A tryptophan on one of the target's loops is the most distinctive feature of this site, which also includes a strand edge, several tyrosines and a scattering of charged side chains. The target is a DUF427 domain-containing protein from Trichosporonaceae, and the design is a 63-residue minibinder. Every structure and binding outcome here comes from computational prediction, and none has been measured.

Target sequence: MLNKPGDIDIRPSKVHVQVYSQRGALLADSSSPVELDEFRCPTRYYLPRDDVKWDQLEKTDTVTKCPYKGTCDLYWAAKDDELAKPIAWEYADPLPAVDAIKGRVAFWNEQVKLLIDGVEWRKGNEQSHKGQK

Starting binder: PTLAEIERVVKENRKNILMFAPDDPLDVEPYYYEGDKAYVLLESEEGLEQIILVEGNEVWELQ

Co-folded model of the target and the binder:
């Protein structure tokens, strides 16, 4: 139950996740996501590095801190974005409570075209997690 | 923290708030307080939303 900041649920999933840049480049394609739900955040899909199209991404200098997930110093932008805005991240050394996301890449749903089992993700459509196993 | 203090911290850390174009006007809506921390929803006119933590003079990214 996600009732307060710091409440996090993590689950492996077999939904098919496709991620496209806003200009249409394929950034990732995976059927092995780890889904992370956090209080008042959209579900984030953490994908294996092998499923990411690294030739479409460039490293940024962004660093963030989260009291519940740790320090994040691996951020990427789409190469086709002239502003090089960070849209993806990886926790190389997350806090123990979220160890399952270690080494996986997630994208901000809001900054990409995100398909979940072929259905485009839309803000405000809190759909049940039909493919949960 | 007060709403005015939160708005000031957001303004001072605007370049570190990653979801939005640098000059986008943002609605600032604190929705949960815990001690010196405020959990804040930021929203652009286009409806993009980002949740941040404000503590002291810093902004923390929740993703």
């Amino acid at each position: 139950m996600l009732n307060k900041p710091g409440d996090i649920d993590i689950r492996p999933s077999k939904v098919h996740v496709q991620v496209y840049s806003q200009r249409g480049a394929l950034l990732a394609d995976s059927s092995s996501p780890v889904e992370l739900d956090e209080f008042r955040c959209p579900t984030r899909y953490y994908l294996p590095r092998d499923d990411v199209k690294w030739d479409q991404l460039e490293k940024t200098d962004t660093v963030t801190k989260c009291p519940y997930k740790g320090t994040c110093d691996l951020y990427w932008a789409a190469k086709d974005d002239e502003l090089a805005k960070p849209i993806a991240w990886e926790y190389a050394d997350p806090l123990p409570a979220v160890d399952a996301i270690k080494g996986r890449v997630a994208f901000w749903n809001e900054q990409v075209k995100l398909l979940i089992d072929g259905v485009e993700w839309r803000k405000g459509n809190e759909q049940s997690h039909k493919g949960q196993k | 923290p007060t709403l005015a203090e939160i708005e000031r911290v957001v303004k001072e850390n605007r370049k570190n708030i990653l979801m939005f174009a640098p000059d986008d006007p943002l609605d600032v809506e604190p929705y949960y307080y815990e001690g010196d921390k405020a959990y804040v929803l930021l929203e652009s006119e286009e409806g993009l939303e980002q949740i941040i933590l404000v503590e002291g003079n810093e902004v923390w990214e929740l993703q």

In the starting model, the binder's fourth strand pairs with the target's backbone at Lys65, and the binder's last residue, Gln63, sits among target Tyr75, Trp89, Tyr91 and that tryptophan, Trp108. Each mutant makes one swap in the running best binder, initially this design.

## Mutant 1: M19A

Binder Met19, in a loop, touches target Trp108, Glu110 and Gln111, with a backbone hydrogen bond to Gln111. The predicted interface after M19A is plausibly as stable as before. Alanine makes no consistent contact, so methionine's interactions seem dispensable here. The running best keeps Met19.

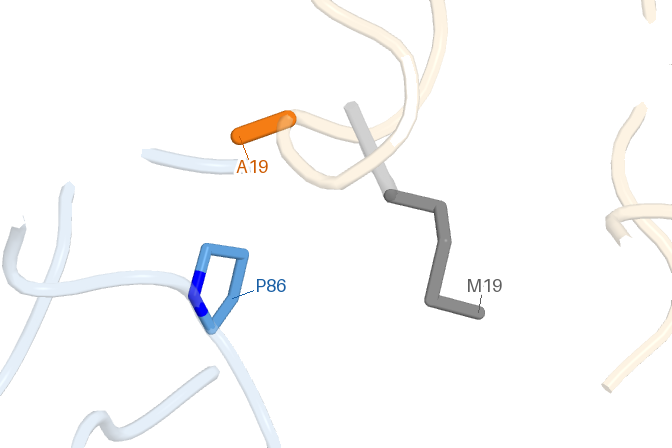
M19A near target Pro86, with the old binder overlaid on the new pose, the old side chain gray, the new one orange and target residues blue. Only one of the repeated predictions is pictured each time, with dashes for its possible hydrogen bonds; some don't hold up in repeat predictions, and the text doesn't count them.

## Mutant 2: L18P

In the same binder loop, Leu18 rests against target Thr62. The computed outcome of L18P for engagement of the target is an improvement. Proline reaches target Thr64 and Trp108 as well, and among other shifts binder Glu58 gains a salt bridge to target Lys65. Proline's ring restricts the backbone and may hold the loop in a shape that fits. L18P is carried forward.

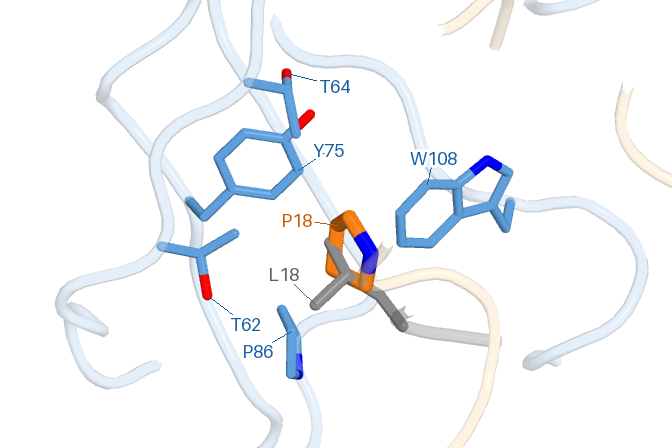
L18P with target Thr62, Thr64 and Trp108.

## Mutant 3: Y31L

Tyr31, on the binder's first strand, now only grazes target Pro5 and Phe39. My guess from the prediction is that Y31L greatly weakens binding. The mutant has no reliable placement on the target, a result that such light contacts don't explain. Tyr31 stays.

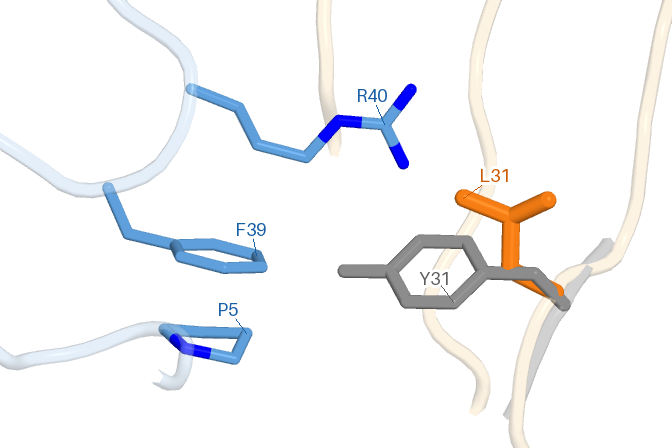
Y31L overlaid on the earlier pose, with target Pro5, Phe39 and Arg40.

## Mutant 4: Q63H

Binder Gln63 hydrogen-bonds to target Tyr75 and Tyr91, lies against Lys69, Trp89 and Tyr91, and bonds to Arg44 through its backbone. Per the model, Q63H probably leaves recognition of the target intact. Histidine loses the Tyr91 bond and Lys69 contact but touches Trp108, so its flat, polar ring may offer an even trade in this background. Gln63 stays.

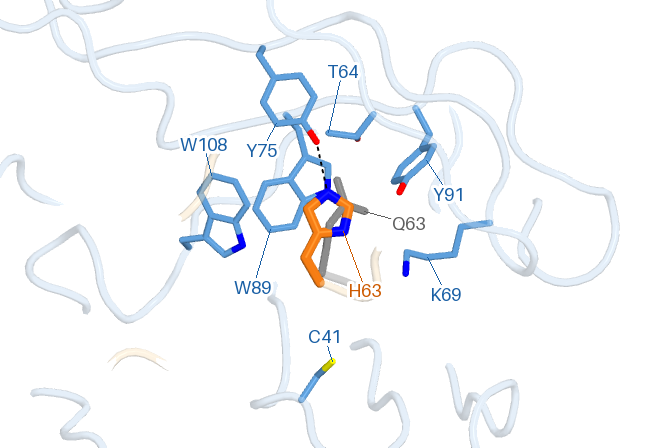
Q63H among target Lys69, Tyr75, Trp89, Tyr91 and Trp108.

## Mutant 5: E58L

Glu58, on the binder's fourth strand, forms the salt bridge with target Lys65. E58L is predicted to be strongly unfavorable for binding. No convincing bound arrangement emerges, perhaps because leucine cannot supply a charge pair that helps align the strands. Glu58 stays.

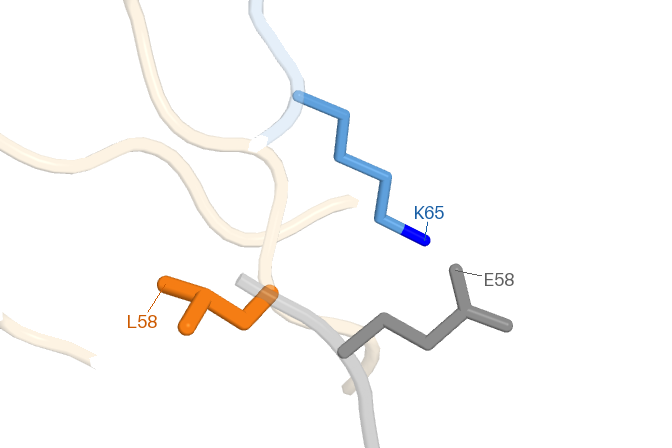
E58L overlaid on the earlier pose, beside target Lys65.

## Mutant 6: E55R

Glu55, on the binder's third strand, has no lasting contact with the target. The modelled interface after E55R is plausibly far less stable. The binder's position becomes uncertain, and direct contacts give no explanation. Reversing the charge might disturb the binder's fold or its attraction to a site rich in lysine and arginine. Glu55 stays.

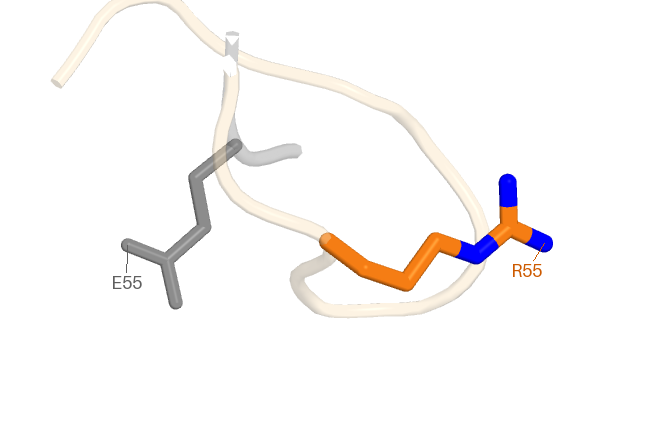
E55R overlaid on the earlier pose, with no target residue close enough to draw.

## Mutant 7: Y39F

Tyr39, on the binder's second strand, touches target Pro5 and hydrogen-bonds to Tyr68. The predicted outcome of Y39F is improved engagement. Phenylalanine keeps the Pro5 contact without that bond, while binder Met19 gains contact with target Glu110 and the backbone of binder Gln63 bonds to target Glu38. A hydroxyl must shed water to bond at an interface, and this one may cost more than it returns. Y39F joins the running best.

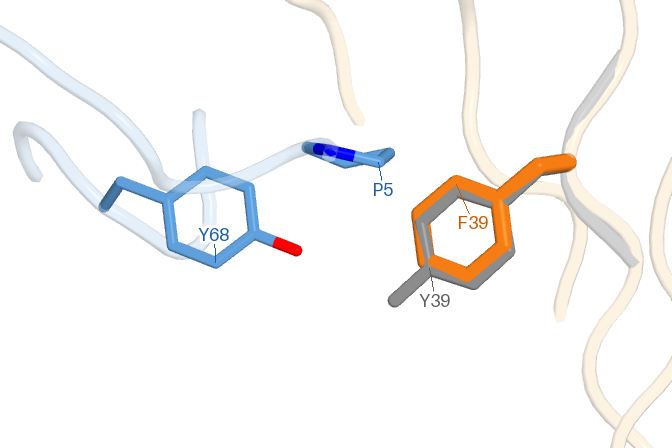
Y39F with target Pro5 and Tyr68.

## Mutant 8: Y31L

In the updated running best, binder Tyr31 leans on target Phe39. Going by the model, I expect Y31L to weaken binding sharply. Again the mutant cannot be placed with confidence. Losing contact between aromatic rings may matter in this background, though that is only an inference. Tyr31 stays.

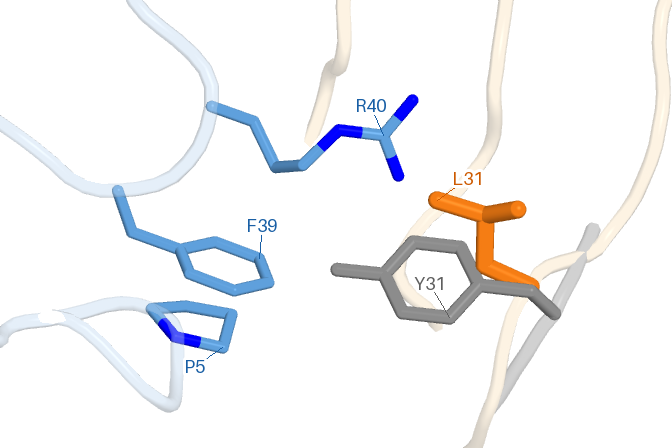
Y31L superimposed on the earlier pose, near target Pro5, Phe39 and Arg40.

## Mutant 9: E58Y

Binder Glu58 both lies along target Lys65 and pairs with its charge. Per the model, E58Y probably impairs recognition severely, leaving no trustworthy pose. With neither leucine nor tyrosine able to substitute, negative charge looks like the important property. Glu58 stays.

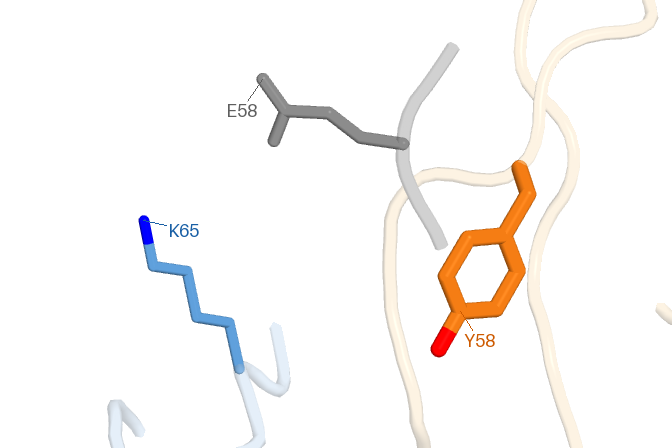
E58Y beside target Lys65.

## Mutant 10: G47A

Gly47, on the binder's third strand, makes a backbone hydrogen bond to target Lys123. G47A is computed to be highly unfavorable for binding. That bond survives, but contacts shift elsewhere, with binder Leu62 and Gln63 both losing target Glu38. The position may need glycine's small size or backbone freedom for the binder to seat well. Gly47 stays.

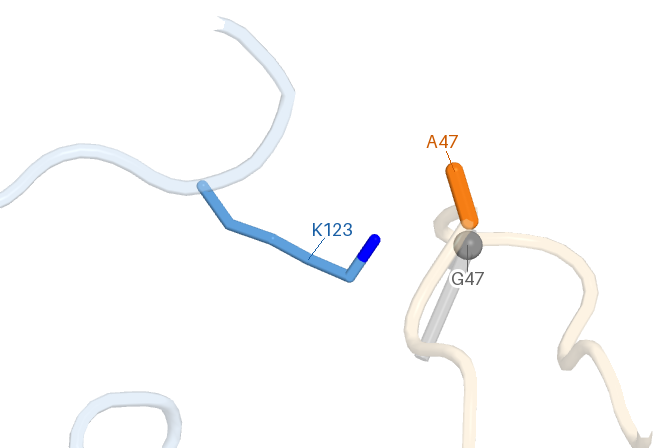
G47A beside target Lys123.

## Mutant 11: P18I

Binder Pro18 nestles against target Thr62, Thr64 and Trp108. The predicted interface after P18I is plausibly much less stable. Isoleucine trades Thr64 for target Tyr75 and Pro86, and the salt bridge from binder Glu58 is among the contacts lost. Proline outranks both leucine and isoleucine, suggesting that loop shape matters more than hydrophobic bulk. Pro18 stays.

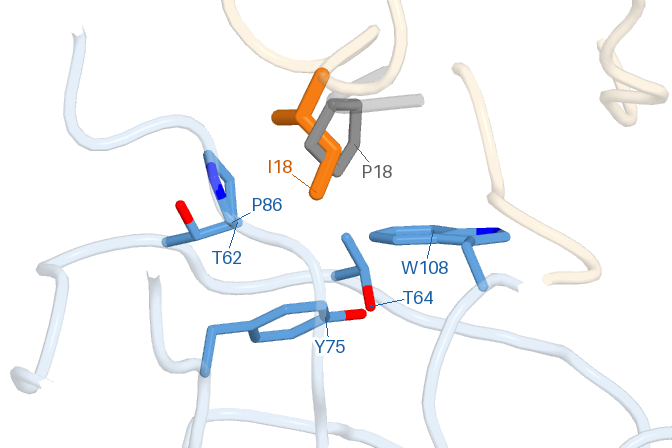
P18I with target Thr62, Thr64, Tyr75, Pro86 and Trp108.

## Mutant 12: E61I

Glu61, on the binder's fourth strand, touches target Thr64 and pairs backbone to backbone with Lys65. The computed outcome of E61I is better engagement of the target. Isoleucine keeps both interactions, while binder Asn16 gains a hydrogen bond to the backbone of target Val63 and binder Met19 leaves target Glu110. Beta-branched side chains favor strand geometry, so isoleucine may steady the pairing while suiting threonine's methyl group. E61I is carried forward.

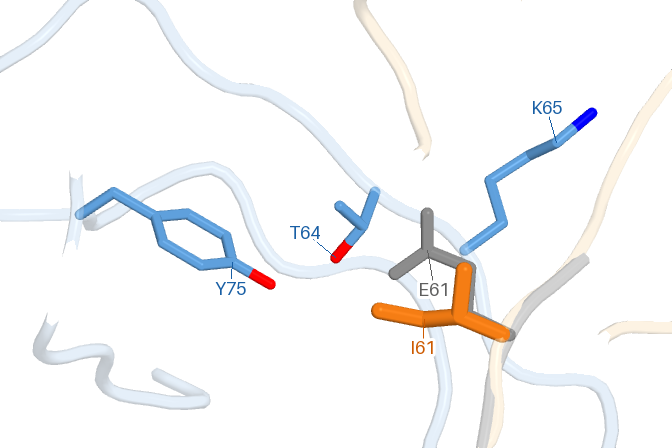
E61I with target Thr64, Lys65 and Tyr75.

## Mutant 13: Y31L

With Ile61 in the binder, its Tyr31 still rests on target Phe39. My guess from the prediction is that Y31L leaves binding about unchanged here. Leucine merely brushes target Arg40, so local contacts don't explain the tolerance. Perhaps the altered fourth strand makes the binder less dependent on this ring. The running best keeps Tyr31.

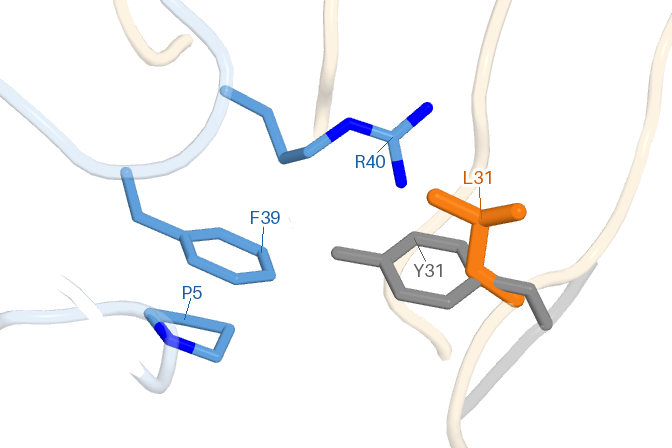
Y31L with target Pro5, Phe39 and Arg40.

## Mutant 14: F39Y

Binder Phe39 sits against target Pro5, and this swap restores the hydroxyl. Per the model, F39Y probably impairs recognition. The hydrogen bond to target Tyr68 returns, but binder Asn16 loses target Val63, and binder Leu62 and Gln63 lose target Glu38. Accommodating the hydroxyl may pull the binder away from more useful interactions. Phe39 stays in the binder.

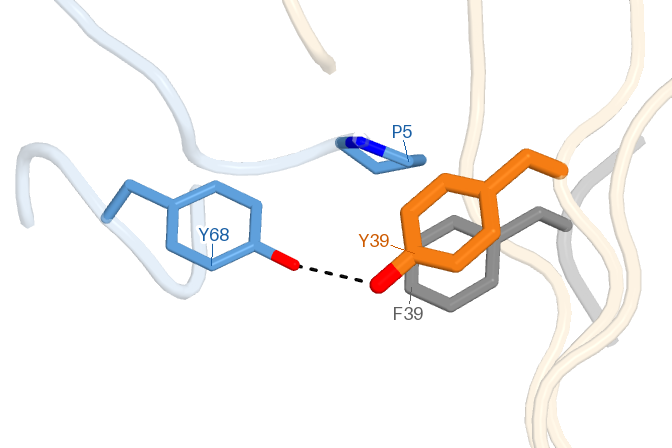
F39Y with target Pro5 and Tyr68.

## Mutant 15: Q50A

Gln50, on the binder's third strand, makes only glancing contact with target Trp108. Q50A is predicted to be unfavorable for binding. Alanine has no steady partner on the target, and among other changes binder Pro18 loses its own contact with Trp108. Glutamine may therefore act indirectly, by supporting that binder loop. Gln50 stays.

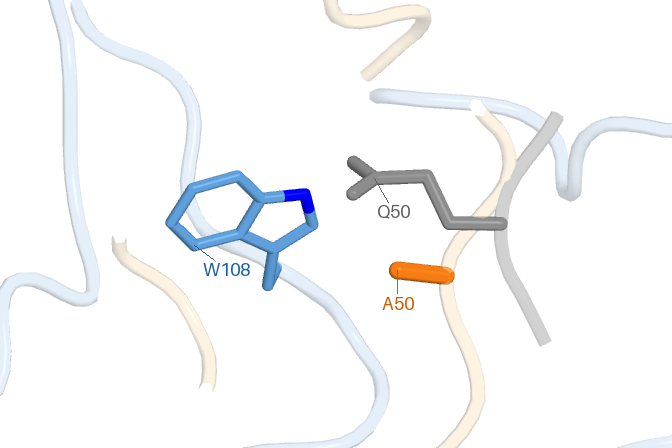
Q50A near target Trp108.

## Mutant 16: W60Y

Trp60, on the binder's fourth strand, covers target Lys65, Cys66 and Pro67. The modelled interface after W60Y is plausibly as stable as before. Tyrosine gives up Cys66 but still covers Lys65 and Pro67, so a smaller aromatic face appears sufficient. The running best keeps Trp60.

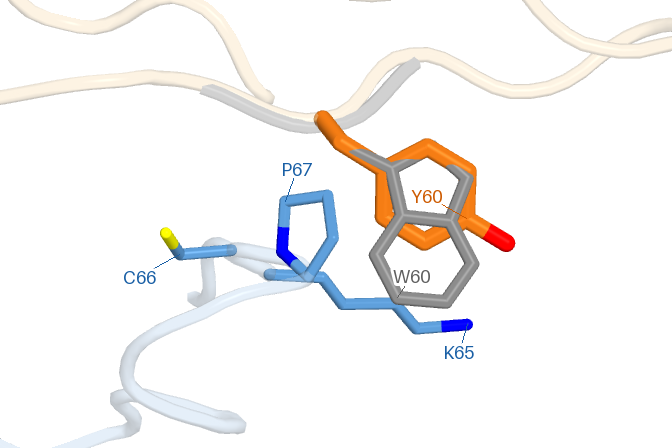
W60Y with target Lys65, Cys66 and Pro67.

## Mutant 17: L62Y

Further along that strand, binder Leu62 contacts target Glu38 and Tyr68. The predicted outcome of L62Y is a large loss of engagement. Tyrosine keeps both contacts and adds target Pro67, but the hydrogen bonds from binder Asn16 to target Val63 and from binder Gln63 to target Glu38 disappear. The larger ring may wedge the strand out of position. Leu62 stays.

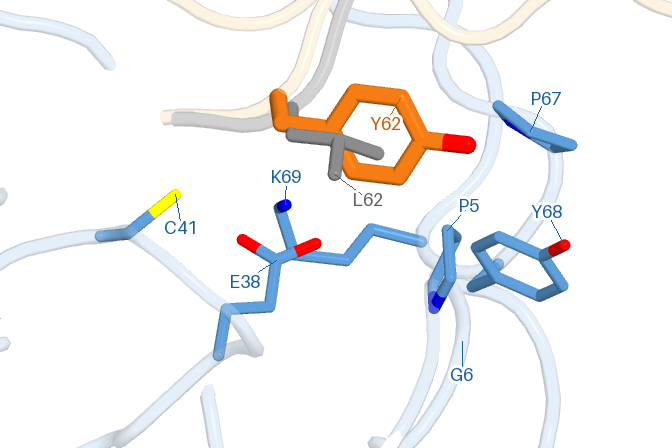
L62Y among target Pro5, Glu38, Pro67, Tyr68 and Lys69.

## Mutant 18: I61V

Binder Ile61 lies against target Thr64 and shares a backbone hydrogen bond with Lys65. From the model, I expect I61V to leave binding essentially unchanged. Valine preserves both interactions, although binder Gln63 loses target Glu38 and Lys69. This fits the idea that a nonpolar, beta-branched residue is what counts. The running best keeps Ile61.

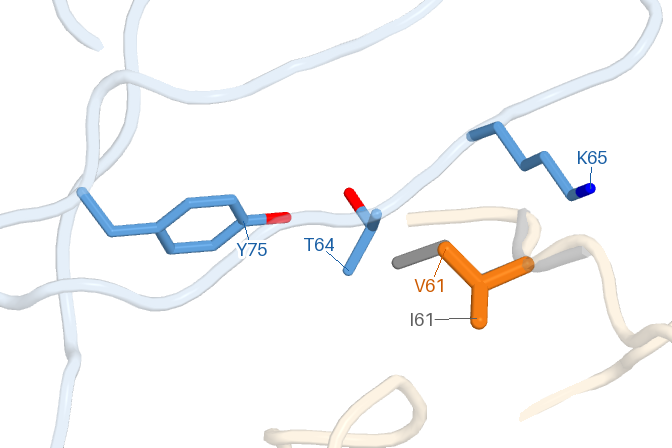
I61V with target Thr64, Lys65 and Tyr75.

## Mutant 19: Q63H

Binder Gln63 now touches target Lys69, Trp89, Tyr91 and Trp108, hydrogen-bonds to Tyr75 and Tyr91, and bonds through its backbone to Glu38 and Arg44. Per the model, Q63H probably impairs recognition greatly. Histidine retains much of this network but loses Glu38 and Lys69, while binder Asn16 and Leu62 lose target Val63 and Glu38 respectively. Since the same swap is neutral before Y39F and E61I, the present fit may leave less room to adjust to a rigid ring. Gln63 stays.

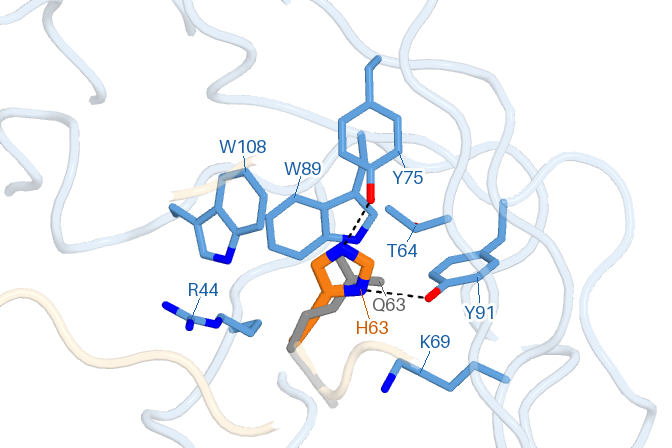
Q63H among target Arg44, Lys69, Tyr75, Trp89, Tyr91 and Trp108.

## The overall best

The top-ranked design carries L18P, Y39F and E61I. It is predicted to bind far better than the starting design, and its interface is modelled with confidence.

Final binder: PTLAEIERVVKENRKNIPMFAPDDPLDVEPYYYEGDKAFVLLESEEGLEQIILVEGNEVWILQ

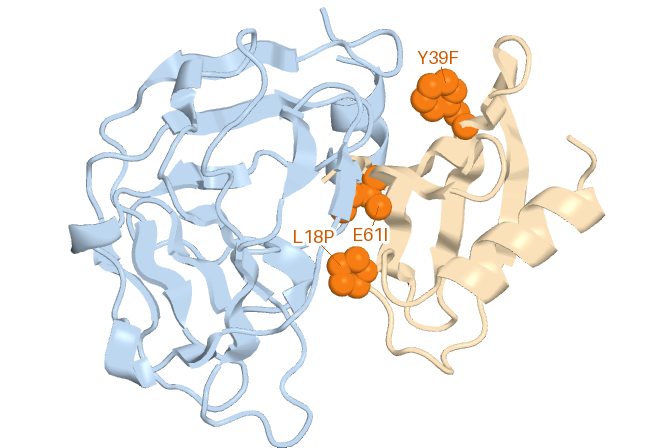
The whole final complex, with the target pale blue, the binder pale orange and the side chains changed by L18P, Y39F and E61I as orange spheres.

## What this target wants

The predictions favor a binder strand paired with the target's backbone at Lys65. Along that binder strand they favor glutamate at 58 for the lysine's charge, an aromatic ring at 60, isoleucine or valine at 61 against target Thr64, and leucine over the bulkier tyrosine at 62. Glutamine at 63 is the safer choice for hydrogen bonding within the target's aromatic cluster.

Elsewhere on the binder, they favor proline at 18 beside target Trp108, phenylalanine at 39 against target Pro5, and glycine at 47. Binder Gln50 and Glu55 are worth keeping despite little or no direct contact. Binder Met19 appears dispensable in the starting design, while Tyr31 tolerates leucine only once Ile61 is present.

The models argue against removing the charge at binder position 58, reversing it at 55, or adding bulk at 18, 47 or 62. An extra hydrogen bond or contact can come with weaker predicted binding, as tyrosine at 39 and 62 shows, and a swap that looks harmless in one background needs checking again in the next.